# Tuning a nanobody against a bacterial YbhB/YbcL protein

The target is a bacterial Raf kinase inhibitor-like protein of the YbhB/YbcL family, and the binder is a nanobody of 123 residues.

Target sequence: MEEASVPSIELASPAFAGGEPIPPRYAKGNENLSPPLEWGMPPARTESFALVCDDPDAPGGTWVHWVIYNIPPDVRSLPEGMPRDAELGDGTRQGKNSWGHLGYDGPSPPSGTHRYYFKLYAVDGMLDLEPGATKKELLEMVEGHLLGRGELMGTYRK

Starting nanobody: QVQLQESGGGLVQAGGSLRLSCAASGRPLSFYAVGWFRQAPGKEREFVTAIRWDGGSTNYADSVKGRFTISRDNAKNTAYLQMNSLKPEDTAVYYCAGDIDLDEGEPSDWNYWGQGTQVTVSS

Folding the sequences together gives this model.
């Protein structure tokens, strides 16, 4: 049998190093653009990617900043400032964050320094999931199809 | 669907130790973060600790830091909670939970749950 481990995919941003502050350009109180992201070689048989951004440090529990899925298998990066459309021209779909908005909304911690995790998932198919899905709905669909995963953390302080 | 089963609970005197196990079946545990939660009589289920799918980070409730240790052995498809220096206020049903993404959060954020194992700490 194959090993039980899920392969790691390198996920990085040209705008900030892992563990370092996210530039204010990407914060909700400022320009509120999604940060540029890039990732390495996915596992064989990858047919799409999904990505979630969330903040585990929010009062009252994890706060979701971005849900995006069905990113085509030949895509290895997202540019800064992704549109908020529910569905993009290449079949990429976006879900609802914890504000109920489609697409990305940036850091807005009420106090202190919070951690923001960008989590990438490589999956073996296009997900049969309508635009507007929540993080929970997305990850229920990802389970059982997951081929690889990656993670990038940045911090933000108001 | 992953199925989780806790074991190792029981009666122990204050100051003692117990080790709980959470065995997974149906799917590899390595796909999931594993959390431990507990529920005392008349109280809501509360977070105790969690460990990332690859063992890369752990998180602990303040009430158990320094006394409890979470670990995982993905090759054995099992996670563990080592509980040392137990106190009567640790008395509860302990639940193992799994989620593809979370290593902390509220009970409602976790998708998969075991049946629970009773831990009773006598004074």

All structures and binding effects here are computed rather than measured, so they may be mistaken. Residues are numbered sequentially along each chain, not by an antibody scheme.

The starting nanobody meets the target with all three binding loops. In CDR1, F31 rests against target V6 and makes a backbone hydrogen bond to target R149, while Y32 hydrogen-bonds to E143 on a target helix. In CDR2, W53 lies against target R149 and R52 forms a salt bridge with target E151.

In CDR3, I100 nestles against target L139 and E143 and makes its own backbone hydrogen bond to R149. Binder D101 pairs with target K119 and K135, binder E104 pairs with target R115, and binder Y112 hydrogen-bonds to target E143.

Each candidate is made from the best design so far, called the parent, and is compared with it.

## S30W

On this prediction, S30W would make binding weaker. The CDR1 serine only grazes target A4, S5 and V6, and with tryptophan in its place the nanobody has no reliable pose. The much larger side chain may be hard to accommodate in this parent's loop, but there are no new contacts to check that against. The mutation is dropped.

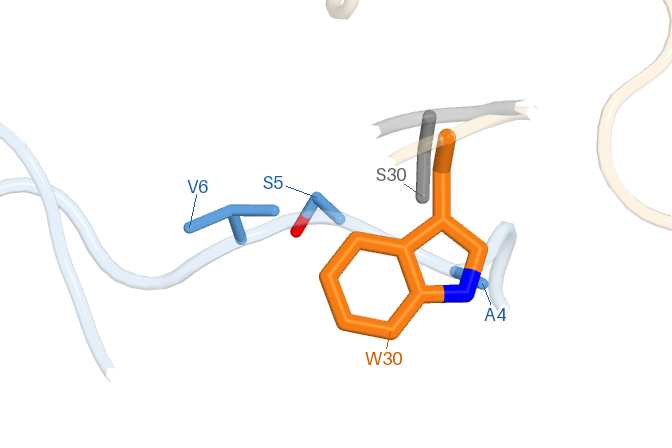
S30W beside target A4, S5 and V6, with the old side chain in gray, the new one in orange and target residues in blue. Throughout, dashed lines are the polar contacts of just the one model drawn; the discussion ignores those that don't recur across predictions.

## W53E

Against the target, W53E is predicted to make for a much worse binder. In the parent, this CDR2 tryptophan lies against target R149. Glutamate might seem a natural partner for arginine, yet the candidate cannot be placed with confidence. A broad ring can cover an arginine and interact with its positive charge, and a small carboxylate is apparently a poor substitute. W53 stays.

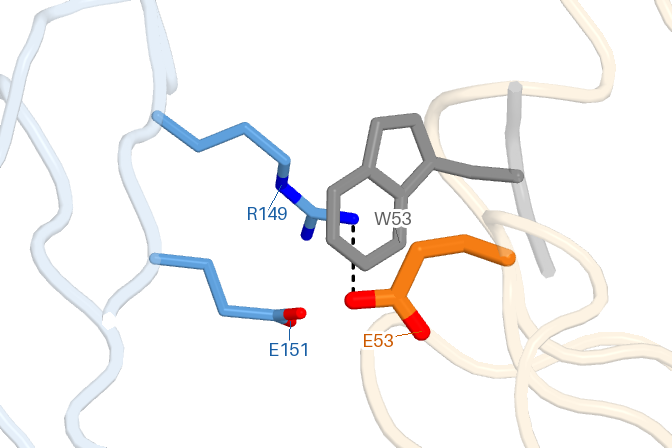
W53E with target R149 and E151.

## W53R

Here's what W53R does to this binder: it sharply lowers predicted affinity. The ring that met target R149 is gone again, and again no dependable pose emerges. Like charges could repel here, but since both charges fare badly, losing the aromatic surface is the simpler inference. The parent is unchanged.

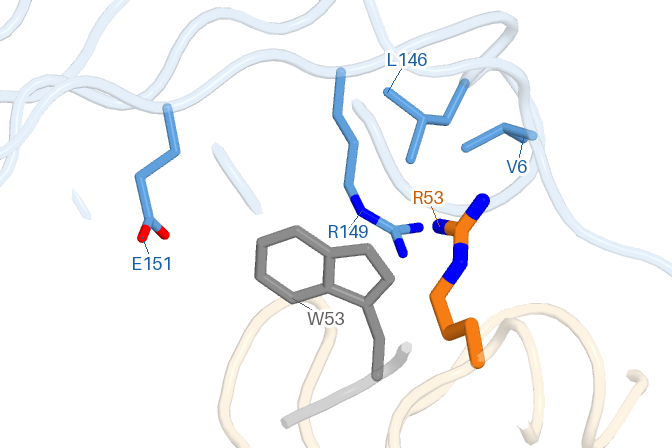
W53R among target V6, L146, R149 and E151.

## F31I

When F31I is introduced into the parent, modelled binding is greatly improved. Where phenylalanine touched target V6, isoleucine sits against target E143 and L146, keeping the backbone hydrogen bond to R149. The nanobody shifts as well: its R27 comes against target E143, and its D101 loses touch with target L139.

A compact, branched hydrophobic side chain may let CDR1 settle more comfortably than a ring does. This candidate becomes the parent.

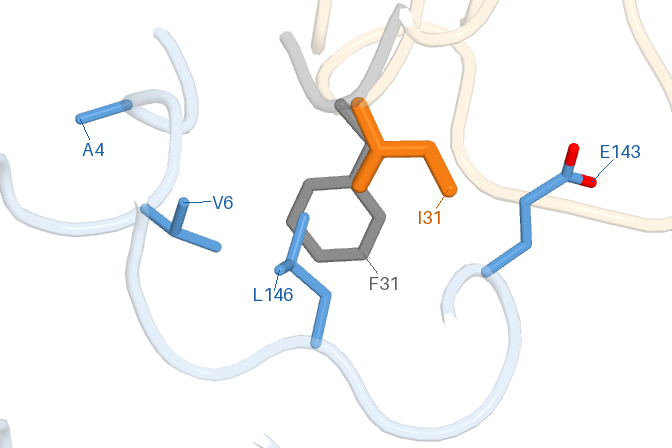
F31I with target A4, V6, E143 and L146.

## Y112K

In the Y112K variant, the computed bond with the target is about as strong as in the parent. The CDR3 tyrosine leans on target E143 and hydrogen-bonds to it, whereas lysine forms a salt bridge with the same residue. That looks like an even trade between two ways of engaging a carboxylate. The parent keeps its tyrosine.

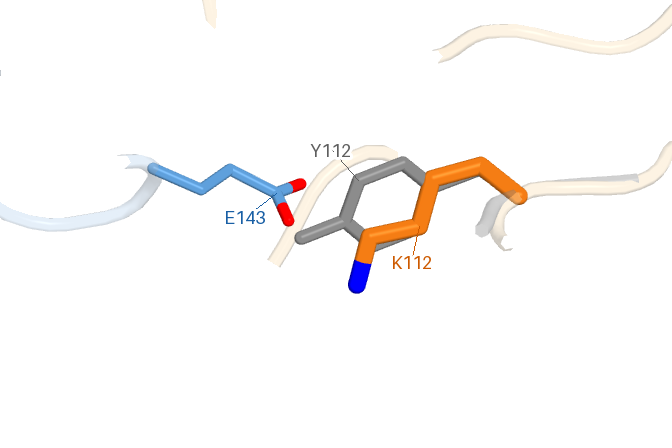
Y112K beside target E143, with the old binder laid onto the new pose.

## S30W, E104S, G105L and Y112K

The predicted effect of S30W, E104S, G105L and Y112K together is that binding gets stronger. Binder S30 only brushed target A4 and S5, but W30 spreads over a largely hydrophobic patch formed by target V6, P7, L146, L147 and R149.

In CDR3, E104S gives up contact with target P56 and the salt bridge to target R115. Position 105 makes no lasting contact as either glycine or leucine, and K112 again trades the tyrosine's contacts for a salt bridge to target E143.

The tryptophan is a tempting explanation, and F31I may have made room for it since it was first tried. However, S30W is not tested alone on this parent, so the gain belongs to the group. All four mutations are carried forward.

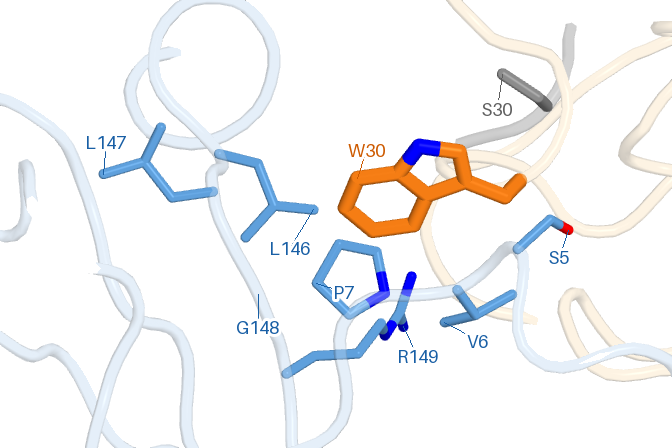
S30W with target S5, V6, P7 and the stretch from L146 to R149.

## I31N

On this prediction, I31N would weaken binding. Asparagine keeps both the contact with target L146 and the backbone hydrogen bond to R149. Nearby, binder R27 loses a salt bridge with target E143 and comes against G144. The contacts at position 31 look alike, but a polar amide is probably a poorer neighbor for leucine than a hydrocarbon is. I31 stays.

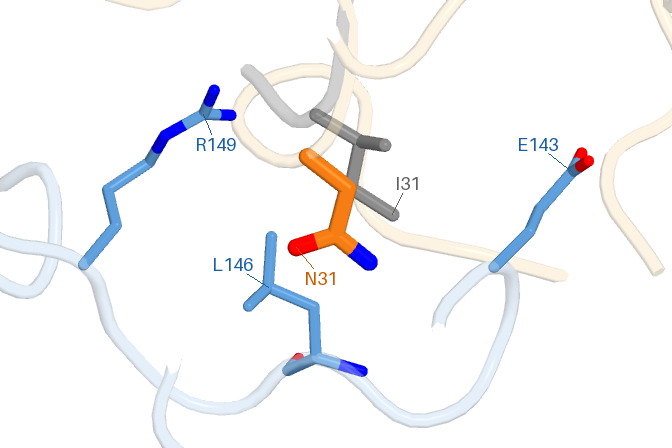
I31N with target E143, L146 and R149.

## R27F, Y32R, I100V and D101Y

Together, R27F, Y32R, I100V and D101Y are expected to make for a far worse binder. In the parent, R27 and Y32 both engage target E143, I100 fits against target L139, V142 and E143, and D101 pairs with target K119 and K135.

The candidate disturbs all these CDR1 and CDR3 positions at once and yields no trustworthy pose, so no single mutation can take the blame. None is kept.

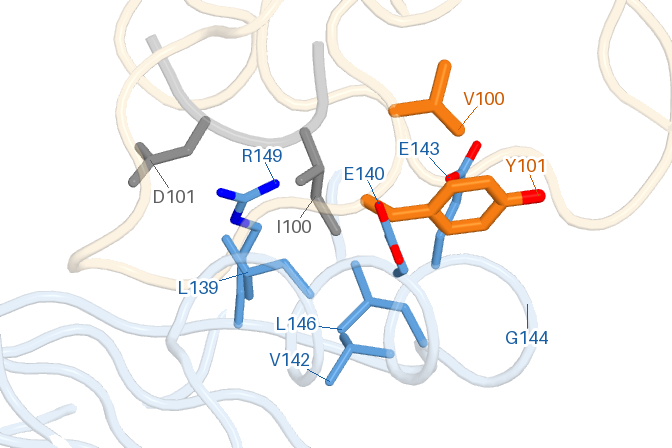
D101Y and I100V laid onto the earlier design's pose, near target residues including L139, V142, E143 and R149.

## D101N

Here's what D101N does to this binder: it leaves predicted affinity about the same. The CDR3 aspartate makes salt bridges with target K119 and K135, but also sits near the target's negatively charged D54. Neutral asparagine hydrogen-bonds to target Y121 and R149 instead.

Meanwhile, binder D103 picks up a salt bridge to target K119 and stops packing against T62, and the binder's own D54 touches target V6. These new contacts and the relief of repulsion plausibly offset the lost charge pairs. The parent retains D101.

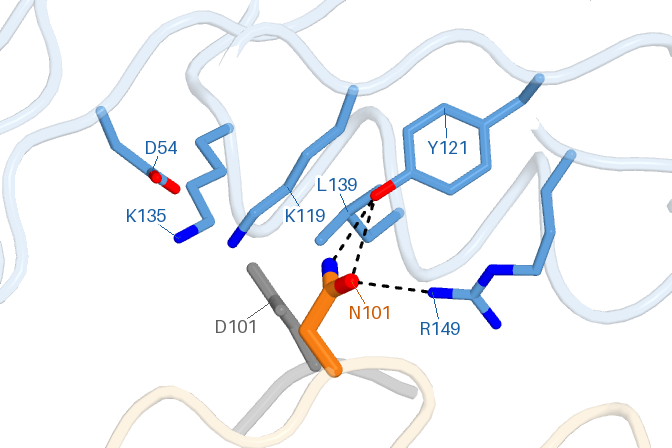
D101N among target D54, K119, Y121, K135, L139 and R149.

## Y32G

When Y32G is introduced into the parent, modelled binding is severely weakened. This CDR1 tyrosine offers target E143 both a packing surface and a hydrogen bond. Glycine has no side chain to do either and may also loosen the loop, which could explain why no convincing pose is found. Y32 stays.

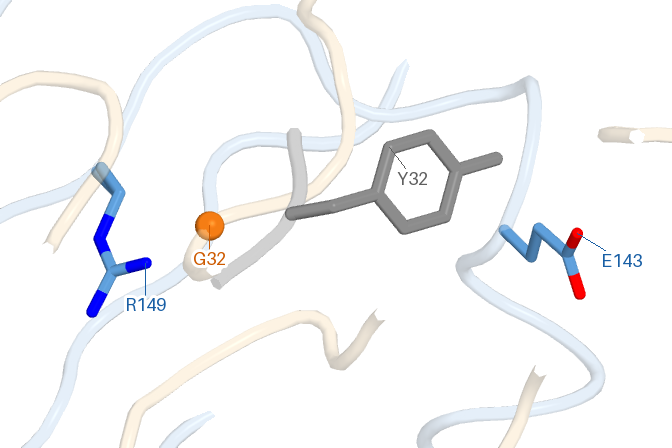
Y32G with target E143 and R149.

## Y32F, R52N, G55A and D103Y

In the variant with Y32F, R52N, G55A and D103Y, the computed bond with the target is much weaker than in the parent. Binder F32 still touches target E143 but lacks the hydroxyl to hydrogen-bond to it. In CDR2, N52 loses the salt bridge to target E151, and position 55 has no steady partner before or after.

Binder D103, though close to the like charge of target D54, paired with target K135 and held T62 through packing and a backbone hydrogen bond. Y103 instead lies against target P56, Y117, K119 and E151, hydrogen-bonding to the last. Binder I100 also gains target Y121, while W30 loses target L147.

The new packing seems not to repay the lost polar interactions, though the individual costs cannot be separated. The set is discarded.

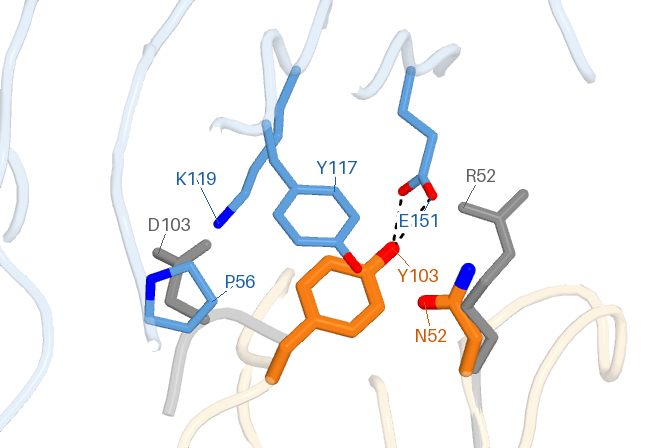
D103Y and R52N with target P56, Y117, K119 and E151, the old binder laid onto the new pose.

## I31Y

The expected effect of I31Y is that binding gets much weaker. Tyrosine keeps the contacts with target L146 and R149, reaches G144 and adds a hydrogen bond to the L146 backbone. Elsewhere, binder R27 swaps its salt bridge with target E143 for contact with G144, and binder I100 loses target L139.

Both phenylalanine and tyrosine trail isoleucine at this position, suggesting that a ring is too bulky for the loops to seat well, even when it adds local contacts. I31 is retained.

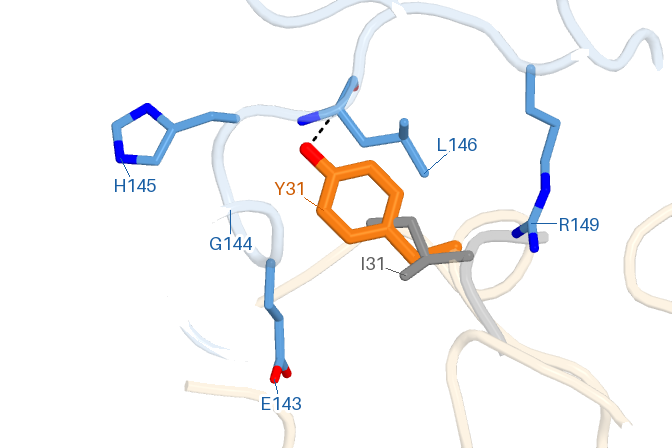
I31Y with target E143, G144, H145, L146 and R149.

## R27H, R52Y, D54V and G55D

On this prediction, R27H, R52Y, D54V and G55D would make binding far weaker. Binder H27 touches target G144 in place of the arginine's salt bridge to E143, and Y52 loses the bridge to target E151. Binder positions 54 and 55 make no persistent contact in either design.

The pose shifts, with binder W30 leaving target L146 and L147. Binder D103 stops packing against target T62, which gains hydrogen bonds from binder D109. Lost charge pairing and poorer hydrophobic packing may both contribute, and the parent stands.

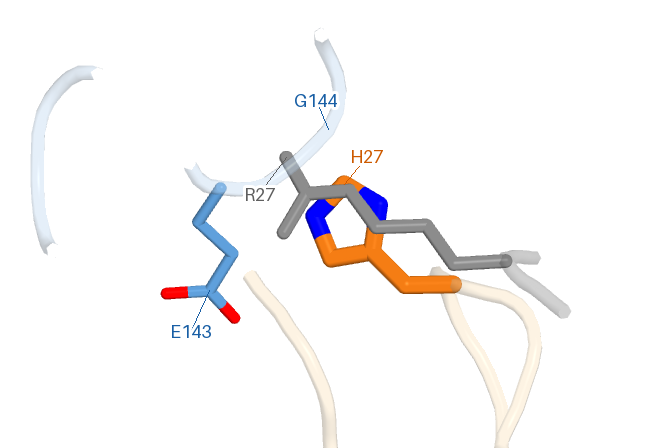
R27H beside target E143 and G144.

## L102P

Against the target, L102P makes for a better predicted binder. Neither leucine nor proline at this CDR3 position holds a steady contact with the target, but neighboring D101 gains packing against target K135. Proline restricts the backbone, so it may hold the loop in a useful shape, although the contacts alone do not establish that. This candidate becomes the parent.

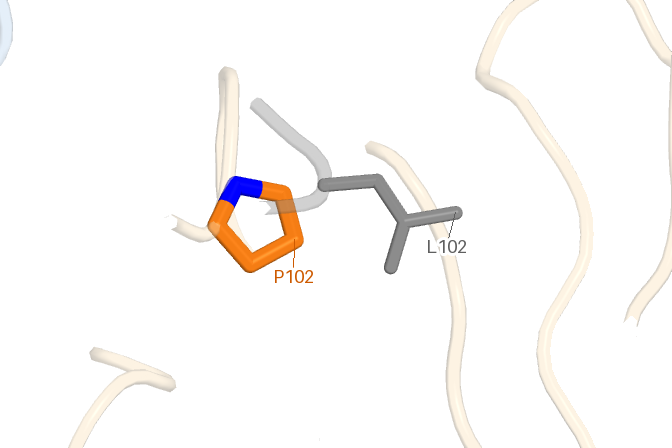
L102P, with no target residue close enough to be drawn.

## D109G

Here's what D109G does to this binder: it greatly lowers computed affinity. The CDR3 aspartate only skims target K136, and glycine makes no lasting contact. Binder D103 also loses its backbone hydrogen bond to target T62. These small changes hardly explain so large a drop, though glycine may make the loop too flexible. D109 stays.

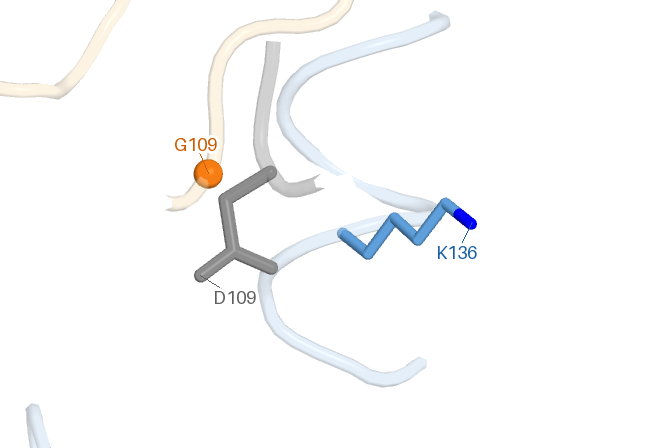
D109G near target K136.

## What this target wants from a binder

The best design overall is the L102P candidate, which carries S30W, F31I, L102P, E104S, G105L and Y112K. It has a confidently modelled interface and is predicted to bind far better than the start.

Final sequence: QVQLQESGGGLVQAGGSLRLSCAASGRPLWIYAVGWFRQAPGKEREFVTAIRWDGGSTNYADSVKGRFTISRDNAKNTAYLQMNSLKPEDTAVYYCAGDIDPDSLEPSDWNKWGQGTQVTVSS

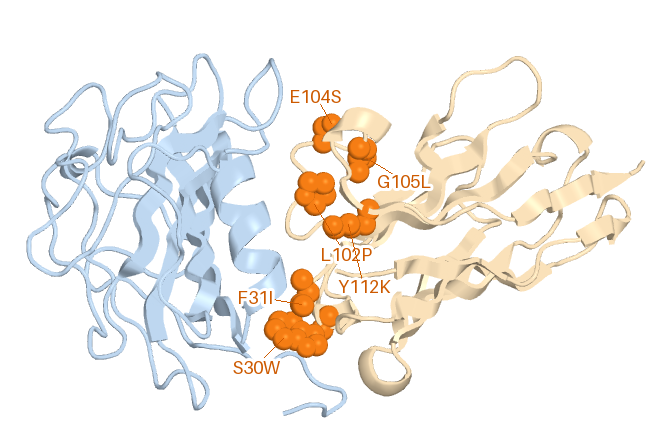
The whole final complex, with the target in pale blue, the binder in pale orange and side chains that differ from the start as orange spheres.

The predictions favor hydrophobic side chains sized to their sites. The binder's compact I31 suits target L146, and its aromatic W53 suits target R149. The best design also lays W30 across the patch around target V6 and L146, and I100 against target L139 and V142, though neither contribution is isolated.

Around that core, the favored design answers the target's charges. Binder Y32 hydrogen-bonds to target E143, which position 112 serves about equally well as tyrosine or lysine. Binder R27 ends up bonded to the backbone of E143, so its earlier salt bridge appears dispensable. Binder R52 pairs with target E151, while D101 and D103 face the target's lysines, with asparagine tolerated at 101.

In CDR3, the predictions prefer proline to leucine at 102 and aspartate to glycine at 109, probably for the sake of loop shape. They argue against a charge at binder position 53, a ring or polar amide at 31, and glycine at 32.